Side-chain substitutions in a minibinder against a UbiX-like flavin prenyltransferase

The target was a probable UbiX-like flavin prenyltransferase. Its binding site lay in the C-terminal half of the chain, where helices, a short strand and loops presented nonpolar side chains among polar and charged ones.

Target sequence: MRLIVGMTGAPLGVALLQALRALPDVETHLVMSKWAKTTIELETPYTPAEVTALADYCHSPADQAAPLSSGSFRTDGMIIIPCSMKTLAGVRAGYAEGLVGRAADVVLKEGRKLVLVPREMPLSTIHLENMLALSRMGVAIVPPMPAFYNLPQTVDDIIQHIVARVLDQFGLEHMRARRWQGLRQAANFHRRMDNGI

The starting binder was a helical protein of 90 residues: SSEEAAAIEARIRREWRAAAKELLEVIEEVGEKYKKGEATKADGKAFDKAMFELQDVFFEALREVKSLESLEEFDRDAQRIMEIGEERFR

Structure prediction before any mutation:
């Protein structure tokens, strides 16, 4: 399976790359915005170079000649994570900027799966109109979580829930769920040492 | 057909109401414990589970309910629930 990952911020985009890397037979093509690089440094223990190393291929967001800009480069789809309302509106209108926007346009034109993970809540009527228009075009929109609540929550639990919903769109099993299922199934395998799982 | 679309929307509205009711019940119960300083990790997990269930119904609504009016109603309901939660966990 070949997937394009348009990363416009962290930590959510990093968590998706980590989940995809843990899966067999998934080839990842990363496009990382300048803002994503900034948020990696501010919000995660990683460097942008370490995050880039999680993907199989990385493309400059300024490289309009990248394979991702052509329909002849076969992919199984694209994820934009997180997706700003500006990017979402641009994708809806066919006016999104840079390689992320062009790759999204190619994916839609070729009838491939596009998944958008918006970061904003509460939503305006304009946001909902754009989301509905994209949904009618077959785009999957995984809604944000943090805007529902002001309460302290484990950031990891929220992130993993969103990542699981993204993987579902491609029929991919979330590795965290597979590990827990494996522990239950291996309960009768008495000598298997659990690596803290 | 318009009948199939109406049936899907009616099912999702029922799921939304059930998930919203459950989340409000959890907010009320956990909120009382929280104000007394008695909330536990299990209470936090129960809140997270109810919240994730509501979000999953909203995600299904975005895919299956093609009515802007219905999506706006669900978003307004979610905002009211968040306001109640803010008060209870203040």
């Amino acid at each position: 399976m070949r997937l394009i990952v348009g990363m416009t911020g962290a930590p959510l985009g990093v968590a998706l790359l980590q989940a995809l890397r843990a899966l067999p037979d998934v080839e990842t093509h990363l496009v990382m915005s300048k803002w994503a690089k900034t948020t990696i440094e501010l919000e995660t223990p990683y460097t942008p170079a370490e995050v880039t190393a999680l993907a199989d291929y990385c493309h400059s967001p300024a490289d309009q000649a990248a394979p991702l800009s052509s329909g002849s480069f076969r992919t199984d789809g694209m994820i934009i994570i997180p997706c700003s309302m500006k990017t979402l509106a641009g994708v809806r209108a066919g006016y999104a900027e840079g390689l992320v926007g062009r790759a999204a346009d190619v994916v839609l034109k070729e009838g491939r799966k596009l998944v958008l993970v918006p970061r904003e809540m509460p939503l305006s009527t304009i946001h909902l109109e754009n989301m509905l228009a994209l949904s009618r075009m077959g785009v999957a929109i995984v809604p944000p979580m943090p805007a529902f609540y002001n309460l302290p929550q484990t950031v990891d639990d929220i992130i993993q829930h969103i990542v699981a919903r993204v993987l579902d769109q491609f029929g991919l099993e979330h590795m965290r769920a597979r590990r827990w299922q494996g522990l239950r199934q291996a309960a009768n395998f008495h000598r298997r040492m659990d690596n803290g799982i | 057909s318009s009948e199939e679309a109406a049936a899907i929307e009616a099912r999702i509205r029922r799921e939304w109401r059930a998930a919203a009711k459950e989340l409000l019940e959890v907010i009320e119960e956990v909120g009382e414990k929280y104000k007394k300083g008695e909330a536990t990790k299990a209470d936090g997990k129960a809140f997270d589970k109810a919240m994730f269930e509501l979000q999953d119904v909203f995600f299904e609504a975005l895919r299956e309910v093609k009515s802007l009016e219905s999506l706006e109603e669900f978003d307004r309901d979610a905002q009211r629930i968040m306001e109640i939660g803010e008060e209870r966990f203040r």

All structures and outcomes described here were predicted by computation, and none was measured in an experiment. Each variant was made from the best design so far, called the baseline, and compared with it. Every substitution was in the binder, and every residue numbered above 90 belonged to the target.

In the variant carrying F59R and K66L, predicted binding was far weaker than in the baseline. F59, in helix 2, had rested against the target's I141, V142 and P143, while the loop residue K66 had touched L132 and made a backbone hydrogen bond with R136. The variant could not be placed reliably on the target. Putting a charged arginine against a nonpolar patch was a plausible cause, although the two substitutions were not separated.

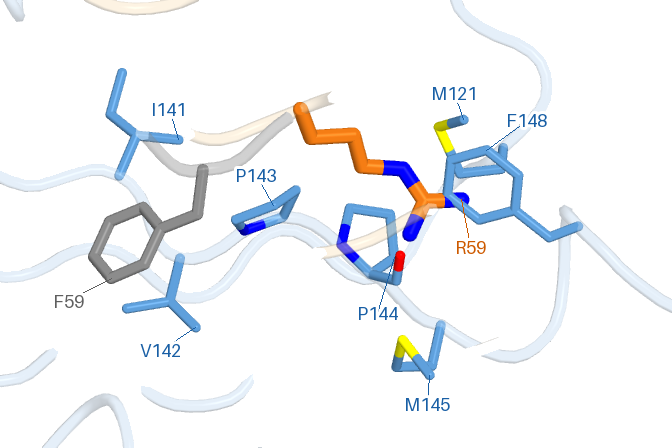
F59R near target I141, V142 and P143, with the variant laid onto the earlier pose, the old side chain gray, the new one orange and target residues blue. Here and below, any dashes link polar atoms that lie close in one sampled model; a bond that most other predictions lack is treated as absent in the text.

L71V was expected to weaken binding severely. L71, in helix 3, had lain against the target's L132, and with valine no dependable bound arrangement emerged. Valine is shorter than leucine and less favorable in a helix, so lost reach or a less stable helix may have been responsible.

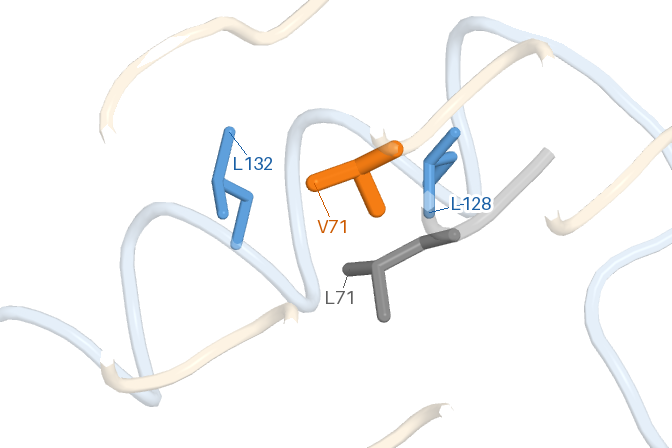
L71V beside target L128 and L132.

Variant E72R, modelled against the target, showed essentially no change in affinity. E72, in helix 3, had formed a hydrogen bond with the target's T125, whereas arginine only grazed T125 and L128. That bond apparently contributed little, and the starting design remained the baseline.

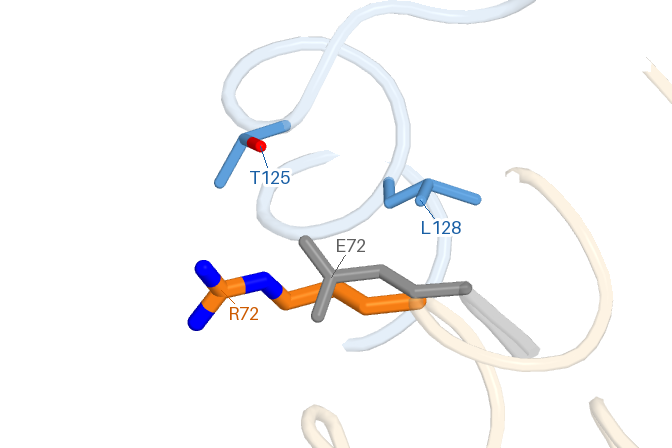
E72R beside target T125 and L128.

The effect of M82Q on this binder was to raise its predicted affinity. Methionine at this helix 3 position had contacted the target's F148. Glutamine kept that contact, added P146 and formed a hydrogen bond with the backbone of A147, while binder residues M51, Q55 and E72 gained packing. An amide can satisfy exposed backbone groups in a loop, which probably helped here. M82Q entered the baseline.

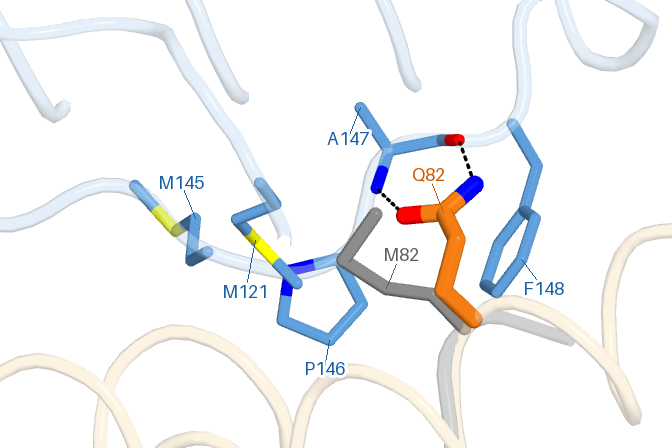
M82Q near target P146, A147 and F148, with the old binder laid onto the new pose.

With M51W and Q55E together in helix 2, the modelled association was weaker than in the baseline. M51 had fitted against the target's M145 and I158, but tryptophan met P146 instead. Glutamate at 55 still touched P143, yet lost glutamine's contact with M145 and its hydrogen bonds to H161 and the P143 backbone. Binder residues L62 and D75 also lost contacts. Either the bulky ring or the loss of the amide's hydrogen-bond donor could have been responsible.

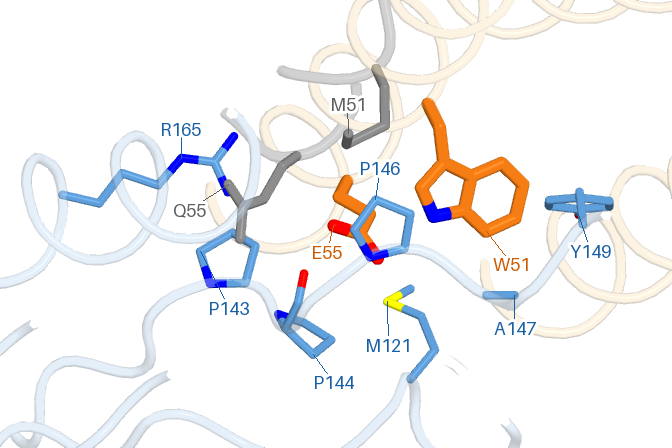
Q55E and M51W near target P143, P144, P146 and R165.

F59M was expected to improve binding. Phenylalanine had contacted the target's I141, P143 and Q169 in the current baseline, whereas methionine lay against V142, P143 and R165, and the binder's L54 gained contact with P146. A flexible nonpolar chain may have fitted this surface better than a rigid ring. F59M was carried forward.

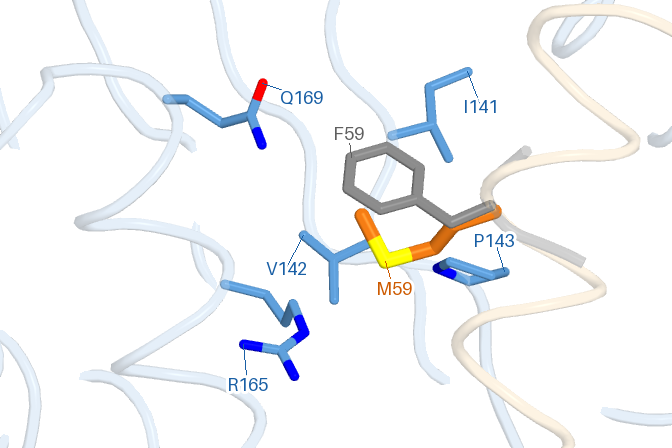
F59M among target I141, V142, P143, R165 and Q169.

The variant combining L54D and E72D showed a large loss in computed affinity. L54, in helix 2, had touched the target's P146, and E72 had contacted L128 and hydrogen-bonded to T125. No reliable complex was obtained. Because position 72 had already tolerated arginine, suspicion fell on the charge introduced at nonpolar position 54, though aspartate at either site could have destabilized a helix.

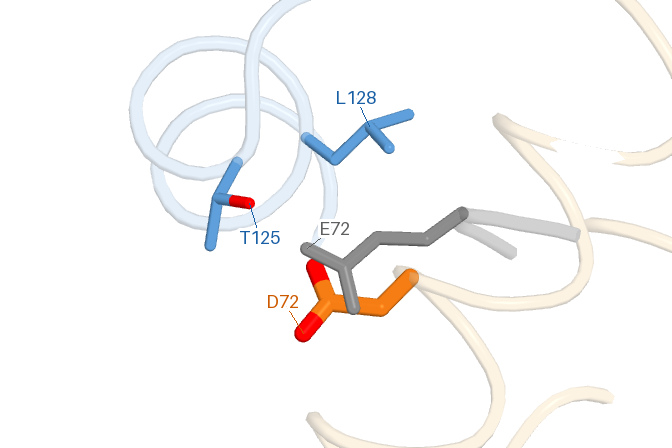
E72D near target T125 and L128, with the variant superimposed on the earlier pose.

Together, F58L and L68K sharply lowered predicted affinity. F58, in helix 2, had covered the target's L123 and P143, and L68, in helix 3, had met L128, E129 and L132. The variant's position on the target was uncertain. One substitution shrank a hydrophobic side chain and the other put a charge beside target leucines, so both may have done harm.

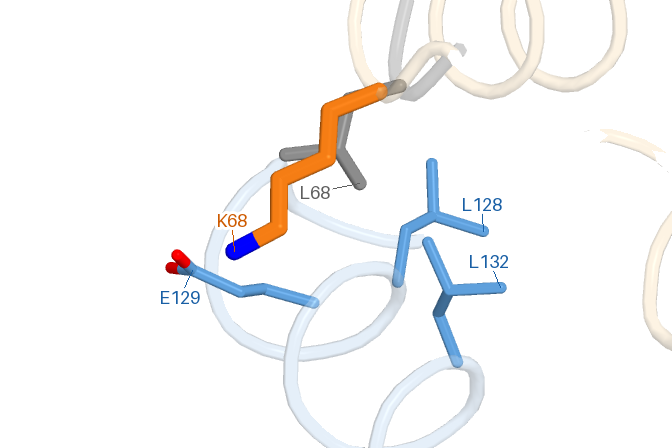
L68K near target L128, E129 and L132, with the variant laid onto the earlier pose.

In the Y34R variant, predicted binding was about as strong as in the baseline. The helix 1 tyrosine had leaned on the target's N150 and L151, which arginine scarcely reached. This packing seemed dispensable, but the substitution offered no advantage and was not kept.

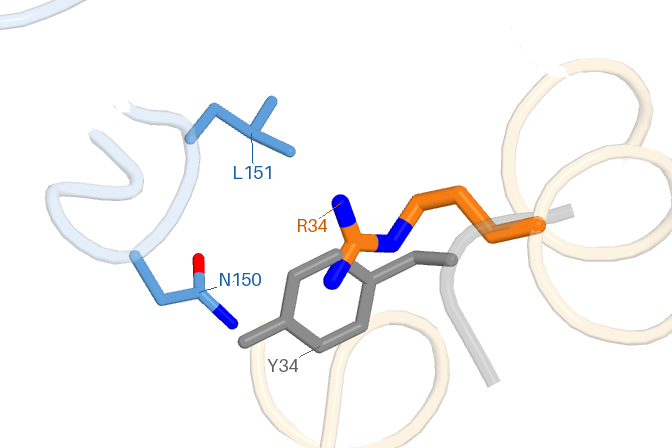
Y34R beside target N150 and L151.

L54K with D75L was expected to weaken binding greatly. L54 had contacted the target's P146, while D75, in helix 3, had touched P122 and L123 and hydrogen-bonded to the L123 backbone. The variant gave no trustworthy bound structure. A charge at position 54 again accompanied a large loss, suggesting a need for a nonpolar residue there, although leucine at 75 could also have contributed.

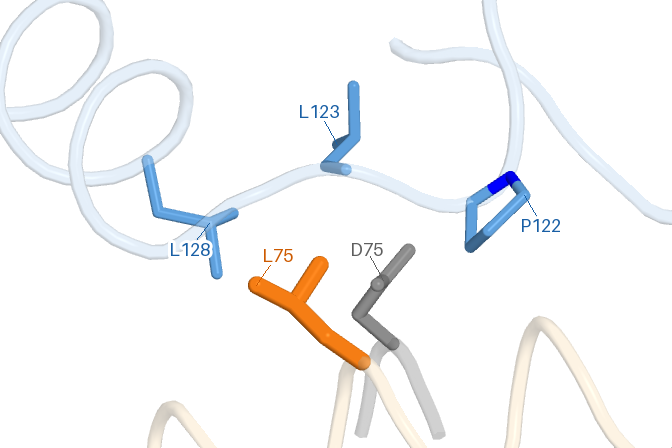
D75L near target P122, L123 and L128, with the variant superimposed on the earlier pose.

Variant D75A, modelled against the target, showed a gain in affinity. Alanine gave up aspartate's contacts with P122 and L123, including the hydrogen bond, and touched L128 instead. Binder residues L54 and F58 gained contact with M145, while F52 lost it and L54 left P146. Removing water from a carboxylate is costly, and the hydrogen bond may not have repaid that cost. Alanine also favors helices. D75A joined the baseline.

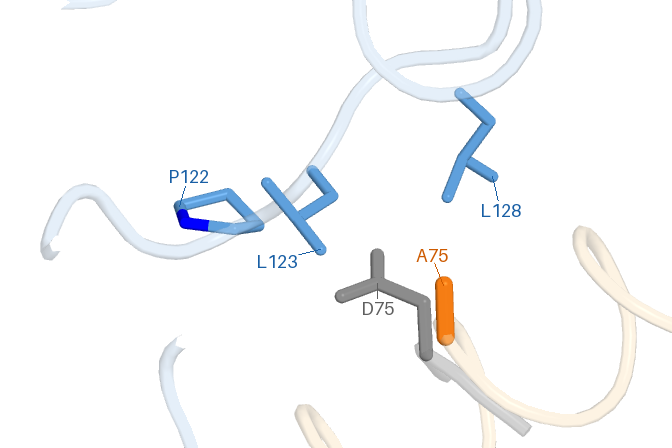
D75A beside target P122, L123 and L128.

The effect of G85F was to lower predicted affinity. Glycine in helix 3 had only brushed the target's F148, whereas phenylalanine lay against F148, N150 and L151. Binder residues M51, F58 and Q82 made new contacts, but Q82 lost F148, and both L54 and F58 lost M145. The large ring may have disturbed packing more valuable than the packing it supplied.

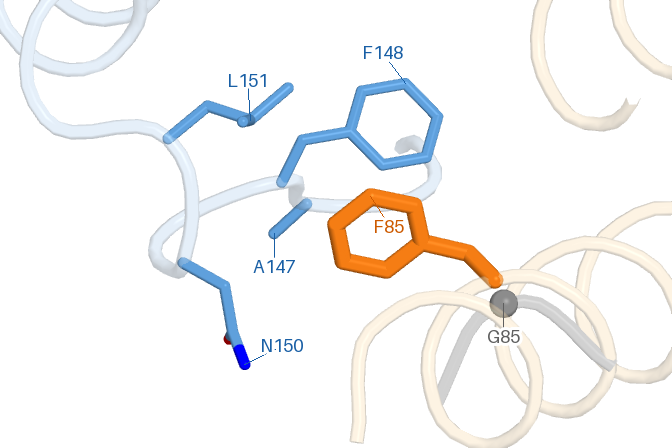
G85F beside target A147, F148, N150 and L151.

In the variant carrying K41E and K66V, the computed association was stronger than in the baseline. Position 41, in helix 2, touched the target's Q153 both before and after. Valine at 66 lost the backbone hydrogen bond with R136 and only skimmed L132, but the binder's V65 gained contact with S135 and R136, and L68 with L132. Better seating of the loop or the change in charge might have helped, and neither substitution could be credited alone. Both were carried forward.

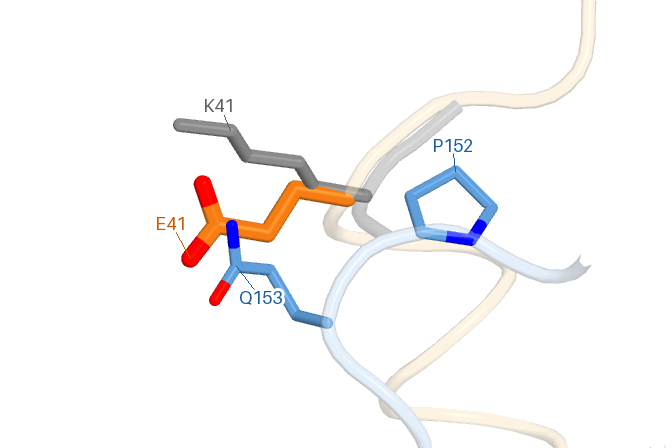
K41E beside target P152 and Q153.

E41T was expected to leave binding much as it was. Threonine made only glancing contact with the target's P152 and Q153, where glutamate had rested on Q153. The binder's D48 also lost contact with T154, and F52 with D157. Position 41 therefore seemed not to require a negative charge, though the baseline kept E41.

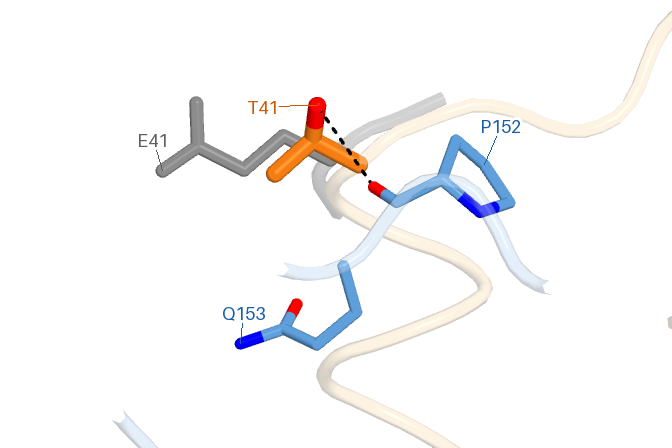
E41T beside target P152 and Q153.

Variant F47Y showed no appreciable change in predicted affinity. Tyrosine preserved this helix 2 residue's packing against the target's F148 and L151 and added a hydrogen bond to the P146 backbone. The new bond may merely have replaced one that the hydroxyl would otherwise make with water. F47 was retained.

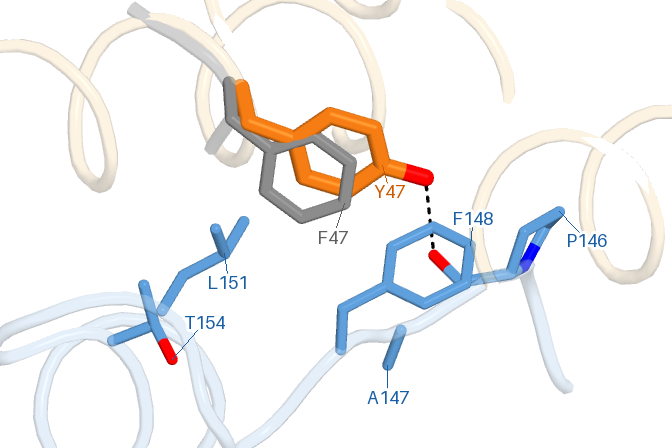
F47Y near target P146, F148 and L151.

The best design overall carried K41E, F59M, K66V, D75A and M82Q, and it was predicted to bind far better than the starting binder, with a confidently modelled interface.

Its sequence was: SSEEAAAIEARIRREWRAAAKELLEVIEEVGEKYKKGEATEADGKAFDKAMFELQDVFMEALREVVSLESLEEFARDAQRIQEIGEERFR

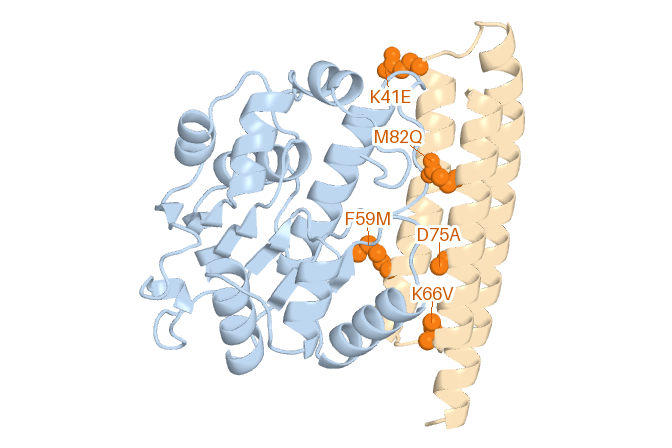
The whole final complex, with the target pale blue, the binder pale orange and side chains that differ from the start shown as orange spheres.

The predictions favored a largely nonpolar face built from binder helices 2 and 3. On helix 2, this meant an aromatic ring at 47 against the target's F148 and L151, with M51, F52, F58, a flexible methionine at 59 and L62 covering the region from I141 to P146 and the neighboring helices. On helix 3, it meant leucines at 68 and 71 and a small alanine at 75 against the target helix bearing L128 and L132. Glutamines at 55 and 82 supplied hydrogen bonds to the target's backbone. Salt bridges from K45 to D157 and from D56 to R165 were present but never varied, while positions 34, 41 and 72 each tolerated a replacement.

The predictions disfavored shortening L71 to valine and placing a bulky ring at 85. With less certainty, because the substitutions came in pairs, they also argued against charges at 54, 55, 59 and 68, a larger residue at 51 and a smaller one at 58. An added contact or hydrogen bond did not by itself ensure stronger predicted binding, which seemed to depend on side chains that fitted without displacing their neighbors.